# Mutational analysis of a minibinder designed against CcmA

The target was the cell shape determination protein CcmA from an unclassified Rhodobacter, in a sequence that may represent one domain of it.

Target sequence: MINVDDSFTVLGTNVTFEANIKSKSGISIIGTLQGDVDATEISASAGSHVQGDIKALIAELHGSVTGNIHAGLVRVFPTAVIDGDIHCASLSVLPGSVLNGKIIIKGDPKEPAFA

Starting 75-residue minibinder: SYLKRERLYDENGDVFAEITIDDDGTVNILYLGDDPDRVTVLEFQMDDDGNVKIYDDDNDDGEPLLESTAADEDQ

Here is the predicted structure of the unmutated complex.
């Protein structure tokens, strides 16, 4: 498990990073991550791939995710493919994206994933 | 603006969630209630052709709450 108090970027296309990542702020994922991600804000770039669960206050997804997403707000962009369930209070899904799974809508949590 | 809208109501008749599909096909889902224990499960089927179907997982009647296709765009 890698714990980061500052923003952390999963590097590079063609790079696979195998770790669980935890941040009190933002994470930007550009390559492939095999592990869970837990941060205040998570941004997965187009062409990125996350194999694991995402926990955040805000998740902005342009890449693919295989796993479950727990966030206050989730935005799914046209290049994204989500295989798994999304738990959120607010969801925005742009046309062109693919969502395979259930959407679990519930009240906004009082505390973000990591406050 | 939006193409379609569905509101979900609690047992008191108060809205607790809203689902919209915008003119550009963007699907927005927003929890509007104040009950932290209320959970609504939806099944989401959206393909790369612009077809969208949204089902209420708690209501197993086989019919979507909301659907839109590329051919259903208002012309």
């Amino acid at each position: 498990m890698i714990n980061v108090d500052d923003s952390f970027t999963v590097l590079g296309t063609n790079v696979t990073f195998e770790a669980n990542i935890k941040s009190k702020s933002g994470i930007s994922i550009i390559g492939t991550l095999q592990g869970d991600v837990d941060a205040t804000e998570i941004s997965a770039s187009a062409g990125s791939h996350v194999q694991g669960d995402i926990k955040a206050l805000i998740a902005e997804l342009h890449g693919s995710v295989t796993g479950n997403i727990h966030a206050g707000l989730v935005r799914v962009f046209p290049t994204a493919v989500i295989d798994g369930d999304i738990h959120c209070a607010s969801l925005s899904v742009l046309p062109g994206s693919v969502l395979n799974g259930k959407i679990i809508i519930k009240g906004d949590p009082k505390e973000p994933a990591f406050a | 603006s939006y193409l379609k809208r569905e509101r979900l109501y609690d047992e008191n008749g108060d809205v607790f969630a809203e689902i919209t599909i915008d003119d550009d096909g963007t699907v927005n889902i927003l929890y509007l209630g104040d009950d932290p224990d209320r959970v609504t499960v939806l099944e989401f089927q959206m393909d790369d052709d612009g077809n969208v179907k949204i089902y209420d997982d708690d209501n197993d009647d086989g019919e979507p709450l909301l659907e839109s296709t590329a051919a259903d765009e208002d012309q």

The site comprised two target strands and their adjoining loops, from Ala89 to Gly107. In the starting model, binder strand 3 paired with the target backbone at Ala89, Leu91 and Val93, and strand 4 at Ile103 and Ile105. None of the binders was made or assayed, and all structures and binding effects are predictions.

Each variant was built from, and compared with, the best design so far, termed the reference. All mutations were in the binder, and residues numbered 89 or higher belong to the target.

## 1. Val27Ser/Ile29Arg/Glu43Leu/Asp57Ser

For Val27Ser/Ile29Arg/Glu43Leu/Asp57Ser, the predicted consequence was a large loss of binding. No reliable complex emerged, and the starting design remained the reference. Ile29 had rested against target Leu91 and Ile105, a hydrophobic setting probably ill suited to arginine, while Asp57 had formed a salt bridge with Lys102. No single mutation could be blamed.

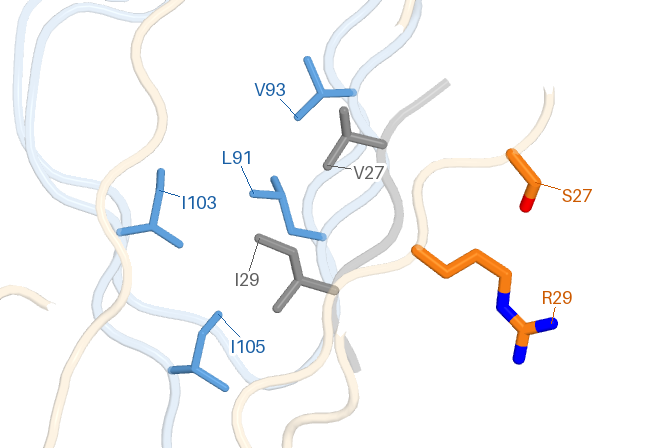
Ile29Arg and Val27Ser laid onto the earlier pose (old side chains gray, new ones orange), with target Leu91, Val93, Ile103 and Ile105 in blue. Dashes in these pictures mark polar contacts in a single prediction; some don't hold up in repeat predictions, and the text doesn't count them.

## 2. Val27Gln/Tyr31Phe/Arg38Lys/Phe44Leu

Introduced into the reference, Val27Gln/Tyr31Phe/Arg38Lys/Phe44Leu produced a large loss in predicted binding. Its placement on the target was uncertain, so new contacts could not be assigned. Val27 had shared a backbone hydrogen bond with target Val93, and Tyr31 had lain against Ala89, Ile105, Lys106 and Gly107. Both strand 3 mutations altered the polarity of the paired strand, but their effects were inseparable from the others.

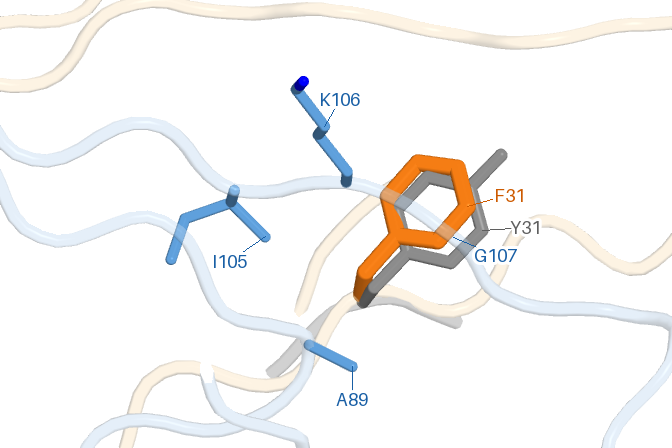
Tyr31Phe with target Ala89, Ile105, Lys106 and Gly107.

## 3. Leu30Asn

The Leu30Asn variant was predicted to be a stronger binder than the reference, and replaced it. On strand 3, leucine had only grazed target Ala89 and Ser90, whereas asparagine hydrogen-bonded to Ser90. An amide plausibly suited this serine hydroxyl better than a hydrocarbon did.

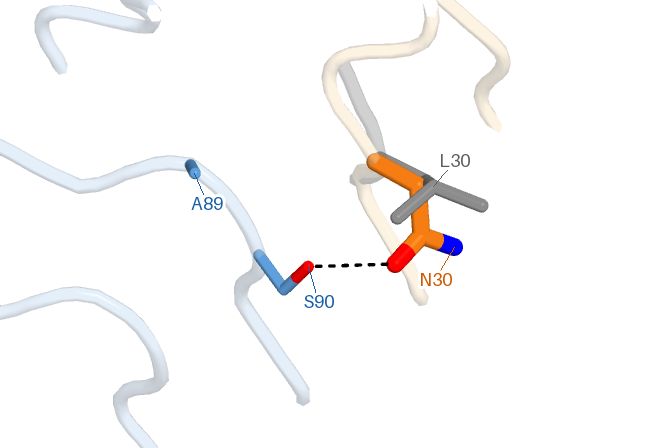
Leu30Asn with target Ala89 and Ser90.

## 4. Gly25Phe/Thr26Lys/Val27Phe/Val39Ile

Put briefly, the prediction for Gly25Phe/Thr26Lys/Val27Phe/Val39Ile was much worse. No credible binding arrangement was found. Gly25, Thr26 and Val27 had run alongside target Val93, Leu94 and Pro95, and enlarging all three may have crowded this end of strand 3.

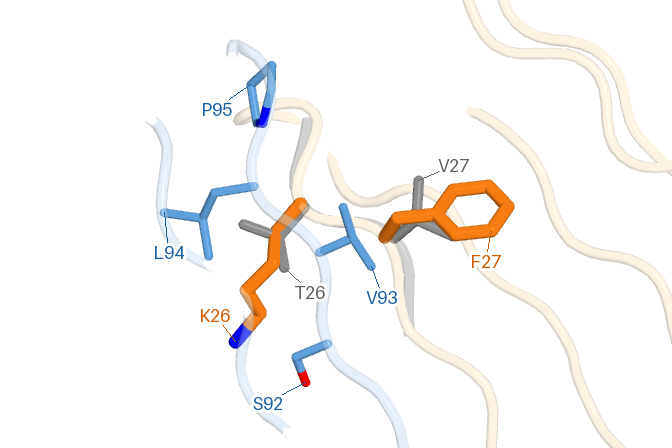
Thr26Lys and Val27Phe with target Ser92, Val93, Leu94 and Pro95.

## 5. Val27Ala

What Val27Ala did to predicted binding was to leave it essentially unchanged. Alanine kept the backbone hydrogen bond to target Val93, and binder Val39 gained contact with Ile104. Position 27 thus appeared to contribute mainly through its backbone. Valine was retained.

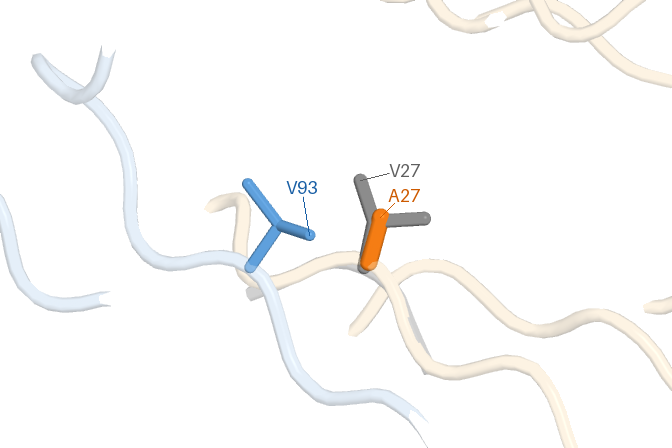
Val27Ala with target Val93.

## 6. Ala17Ile/Asp57Leu

In the modelled complex, the Ala17Ile/Asp57Leu variant bound more favorably than the reference, and both mutations were carried forward. Ala17, on strand 2, had made no stable target contact, but isoleucine reached Ile105. In a loop, Leu57 gave up the salt bridge to target Lys102 while remaining against that residue, perhaps along its aliphatic stem. Added hydrophobic contact may explain the gain, although neither mutation was examined alone.

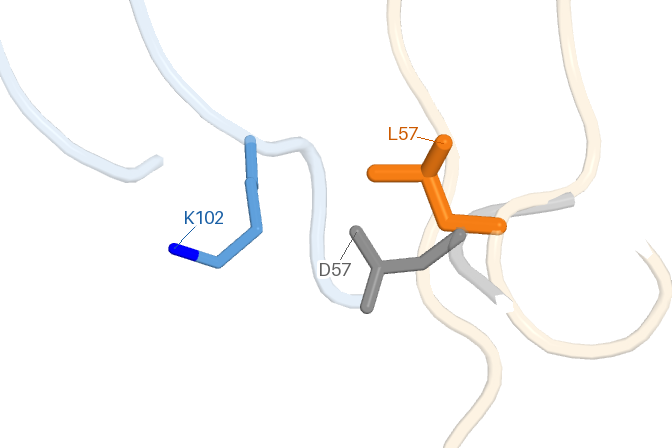
Asp57Leu with target Lys102.

## 7. Arg38Leu/Thr40Asn/Leu42Glu/Leu57Met

With Arg38Leu/Thr40Asn/Leu42Glu/Leu57Met, computed binding worsened severely. The complex could not be modelled reliably. Thr40 and Leu42 had supplied the backbone hydrogen bonds from strand 4 to target Ile105 and Ile103. Asparagine favors strands less than threonine does, and glutamate brought charge near a hydrophobic surface, so either might have disturbed the pairing.

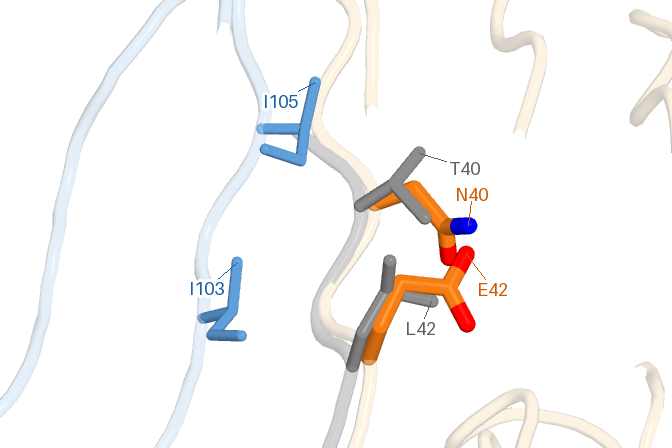
Thr40Asn and Leu42Glu with target Ile103 and Ile105.

## 8. Val41His/Leu42Ile

Placed in the reference, Val41His/Leu42Ile caused a large drop in predicted binding. Ile42 kept the backbone bond to target Ile103 and added nonpolar contact with it. Val41 had lain against both Lys102 and Ile104, whereas histidine retained only Ile104. This suggested that a compact aliphatic residue suited position 41, though a cost from Ile42 could not be excluded.

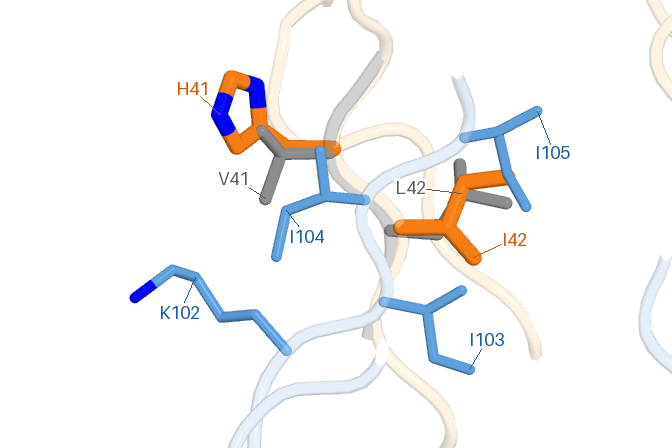
Leu42Ile and Val41His with target Lys102, Ile103, Ile104 and Ile105.

## 9. Asn28Glu

The Asn28Glu variant differed little from the reference in predicted binding. Glutamate lost the hydrogen bond that asparagine had made from strand 3 to target Ser92, but settled against that serine. The bond seemed replaceable, and the mutation was not kept.

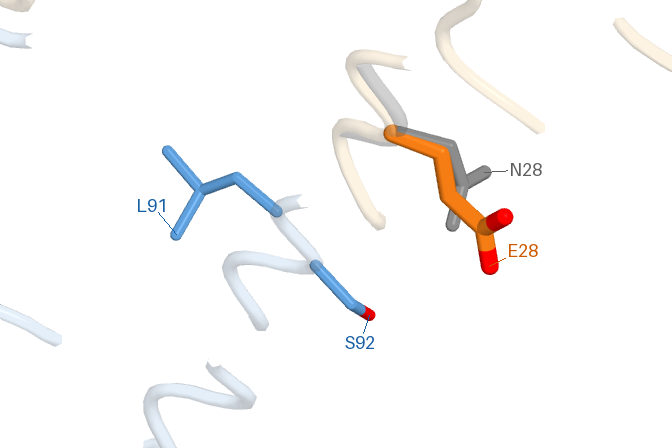
Asn28Glu with target Leu91 and Ser92.

## 10. Asp48Leu

In a word, the prediction for Asp48Leu was neutral. This loop aspartate had no lasting target contact, and leucine merely brushed Gly96, probably burying too little surface to matter. The reference stood.

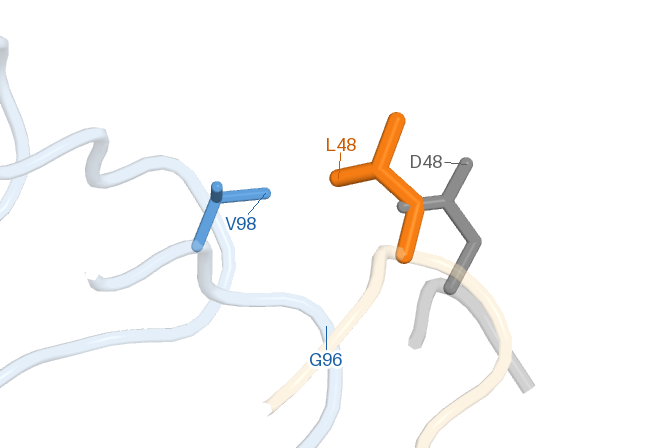
Asp48Leu with target Gly96 and Val98.

## 11. Asp24Ser/Arg38Lys/Phe44Trp/Asp48Glu

Asp24Ser/Arg38Lys/Phe44Trp/Asp48Glu left predicted binding much as it was, and was not adopted. On strand 4, tryptophan met the same target residues as phenylalanine, namely Val93, Leu99 and Ile103. This hydrophobic patch apparently accepted a larger ring without rewarding it. The other positions stayed marginal to the interface or outside it.

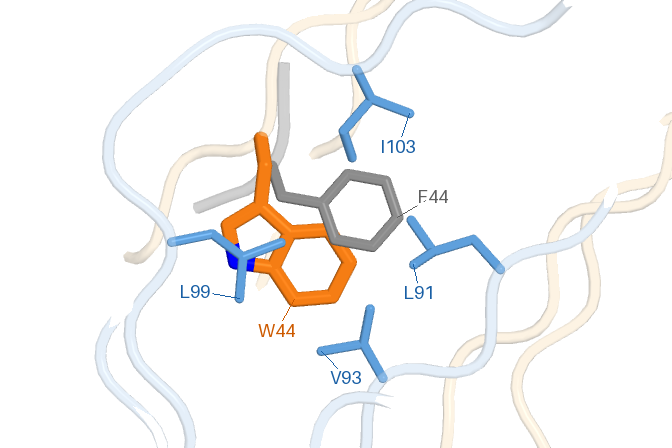
Phe44Trp with target Leu91, Val93, Leu99 and Ile103.

## 12. Ile17Ala/Asn30Leu/Glu43Pro/Asp60Glu

In the calculations, the Ile17Ala/Asn30Leu/Glu43Pro/Asp60Glu variant bound far less favorably than the reference. It had no dependable position on the target. The reversions removed the side chains that had engaged target Ile105 and Ser90, but the starting design had paired with the target without them. Pro43 was therefore a likely contributor, since proline lacks a backbone amide hydrogen and could distort strand 4.

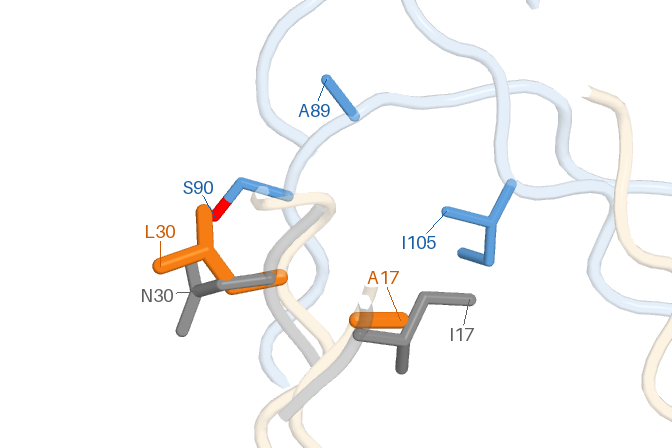
Asn30Leu and Ile17Ala with target Ala89, Ser90 and Ile105.

## 13. Asp24Tyr/Asn28Gln

For Asp24Tyr/Asn28Gln, the computed result was that binding held. Glutamine preserved the hydrogen bond to target Ser92 and also lay against it, while Tyr24, like aspartate, only skimmed Pro95. Position 28 again appeared tolerant of a longer polar side chain. Neither mutation was kept.

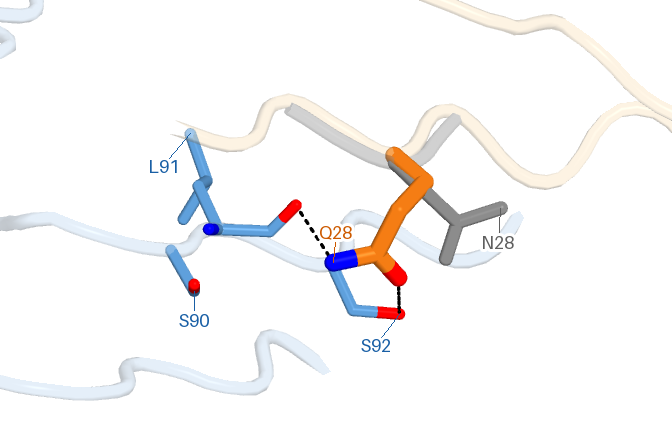
Asn28Gln with target Ser90, Leu91 and Ser92.

## 14. Phe16Tyr/Asp24Asn/Glu43Asp/Phe44Leu

Added to the reference, Phe16Tyr/Asp24Asn/Glu43Asp/Phe44Leu produced a gain in predicted binding, and all four were carried forward. Leu44 kept contact with target Val93 and Ile103 but lost Leu99. Asp43 came into light contact with Gly101, Asn24 still grazed Pro95, and position 16 stayed clear of the target. These contacts did not explain the gain. They did indicate that leucine could serve at position 44, making it an unlikely sole cause of the loss in variant 2.

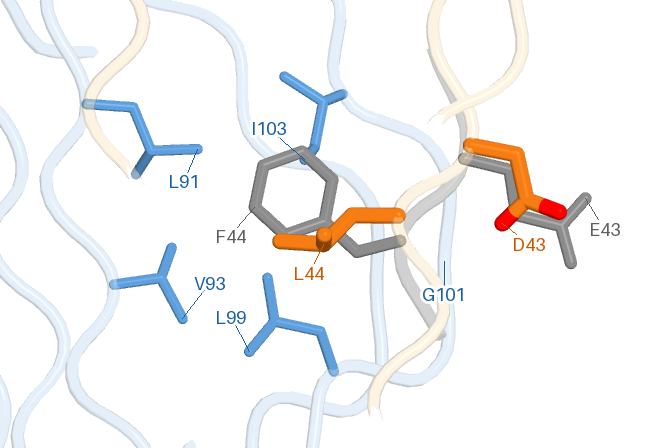
Phe44Leu and Glu43Asp with target Leu91, Val93, Leu99, Gly101 and Ile103.

## 15. Asp14Asn/Leu65Ile

The Asp14Asn/Leu65Ile variant was predicted to bind about as well as the reference, which was retained. Neither loop position 14 nor position 65 on strand 6 engaged the target before or after these conservative changes.

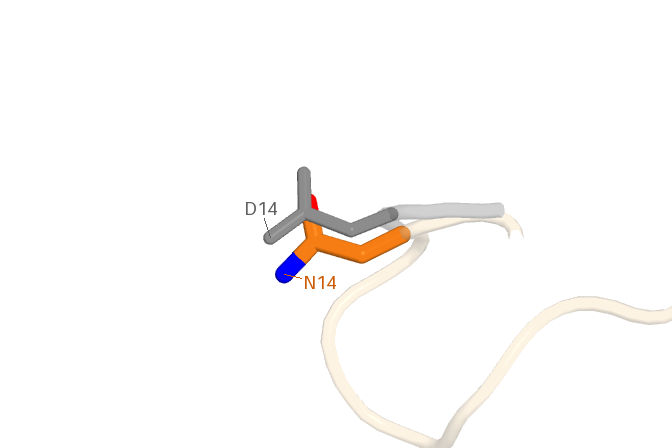
Asp14Asn, with no target residue close enough to be drawn.

## 16. Gly25Gln/Val27Leu/Arg38Phe/Val41Lys

The prediction for Gly25Gln/Val27Leu/Arg38Phe/Val41Lys was, in short, far worse. Several contacts nevertheless grew: Gln25 lay against target Pro95, Leu27 against Val93, and Phe38 against Ile105 and Lys106, with a backbone bond to Gly107. Lys41, however, lost the hold of valine on Lys102 and Ile104, only brushing Ile103 and Ile104. Repulsion from target Lys102 may have contributed, as may strain from the larger residues on strand 3.

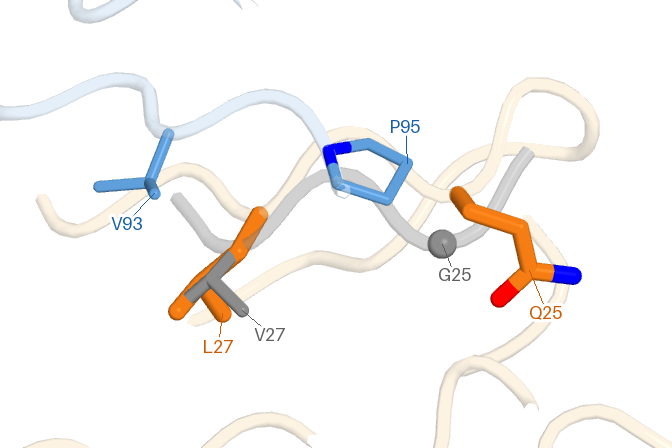
Val27Leu and Gly25Gln with target Val93 and Pro95.

## 17. Ile29Val/Tyr31Asn/Asp34Ala/Val39Pro

What Ile29Val/Tyr31Asn/Asp34Ala/Val39Pro did to predicted binding was to weaken it. Strand 3 stayed paired, but the shorter Val29 lost its nonpolar contact with target Leu91. Asn31 hydrogen-bonded to the Gly107 backbone but no longer covered Lys106 and Gly107. Pro39 still met Lys106, and position 34 remained uninvolved. New contacts from binder Pro36 to Gly107 and Met46 to Pro95 did not compensate, suggesting that bulk at positions 29 and 31 mattered.

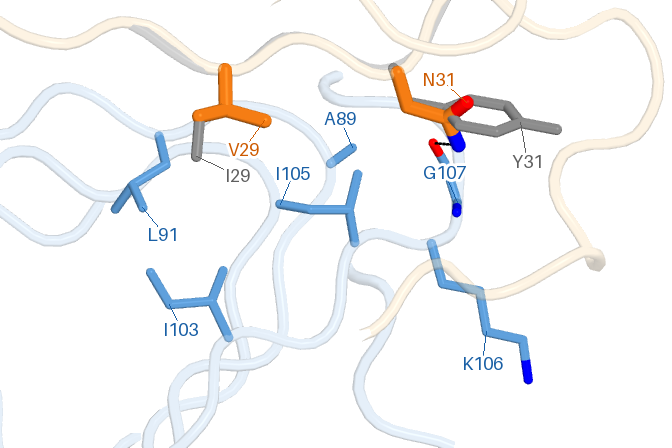
Tyr31Asn and Ile29Val with target Ala89, Leu91, Ile103, Ile105, Lys106 and Gly107.

## 18. Asn24Asp/Asn30Gln/Asp43Glu/Ser68Phe

As modelled, the Asn24Asp/Asn30Gln/Asp43Glu/Ser68Phe variant bound about as favorably as the reference, and was not adopted. Gln30 lost the hydrogen bond to target Ser90, so the earlier benefit of Leu30Asn may have owed as much to polarity as to that bond. Asp24 still grazed Pro95, while Glu43 and Phe68 made no persistent contact. The reversions at 24 and 43 hinted that Tyr16 or Leu44 underlay the gain in variant 14, without isolating either.

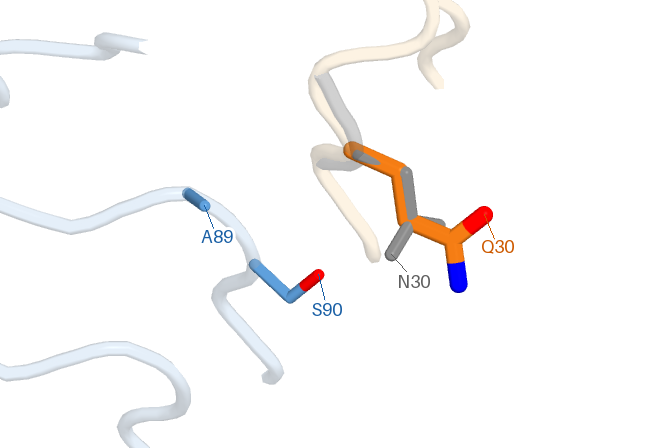
Asn30Gln with target Ala89 and Ser90.

## Resulting design and requirements of the site

The best design was variant 14, carrying Phe16Tyr/Ala17Ile/Asp24Asn/Leu30Asn/Glu43Asp/Phe44Leu/Asp57Leu relative to the start. It was predicted to bind far better than the starting design, and its interface was modelled with confidence.

Final sequence: SYLKRERLYDENGDVYIEITIDDNGTVNINYLGDDPDRVTVLDLQMDDDGNVKIYDLDNDDGEPLLESTAADEDQ

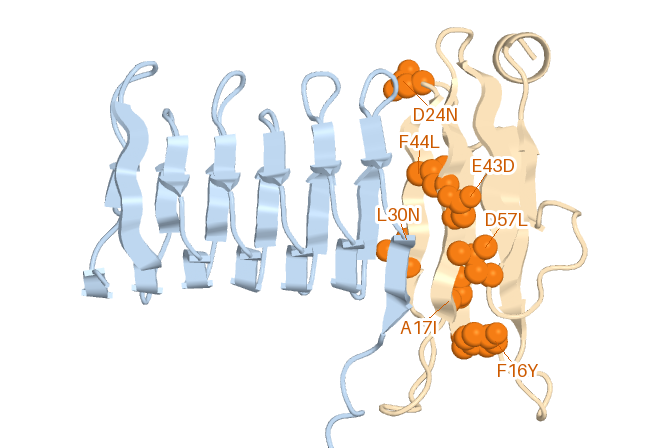
The final complex, with the target pale blue, the binder pale orange and side chains differing from the start as orange spheres.

The predictions favored a binder that paired with both target strands, through the backbone of positions 27, 29 and 31 on one side and 40 and 42 on the other. They favored hydrophobic side chains over target Leu91, Val93, Ile103 and Ile105, supplied by Ile17, Ile29, Tyr31, Leu44 and Met46, with aromatic residues also accepted at 44. Polar residues at 28 and 30 suited target Ser92 and Ser90. Valine at 41 fitted against Lys102 and Ile104, and with leucine at 57 no salt bridge to Lys102 was needed.

The predictions argued against polar or larger residues in place of Val27, against histidine or lysine at 41, against shortening 29 and 31, and against charge at 29 or 42 or proline within strand 4. These cautions remain inferences, because each came from variants with several mutations.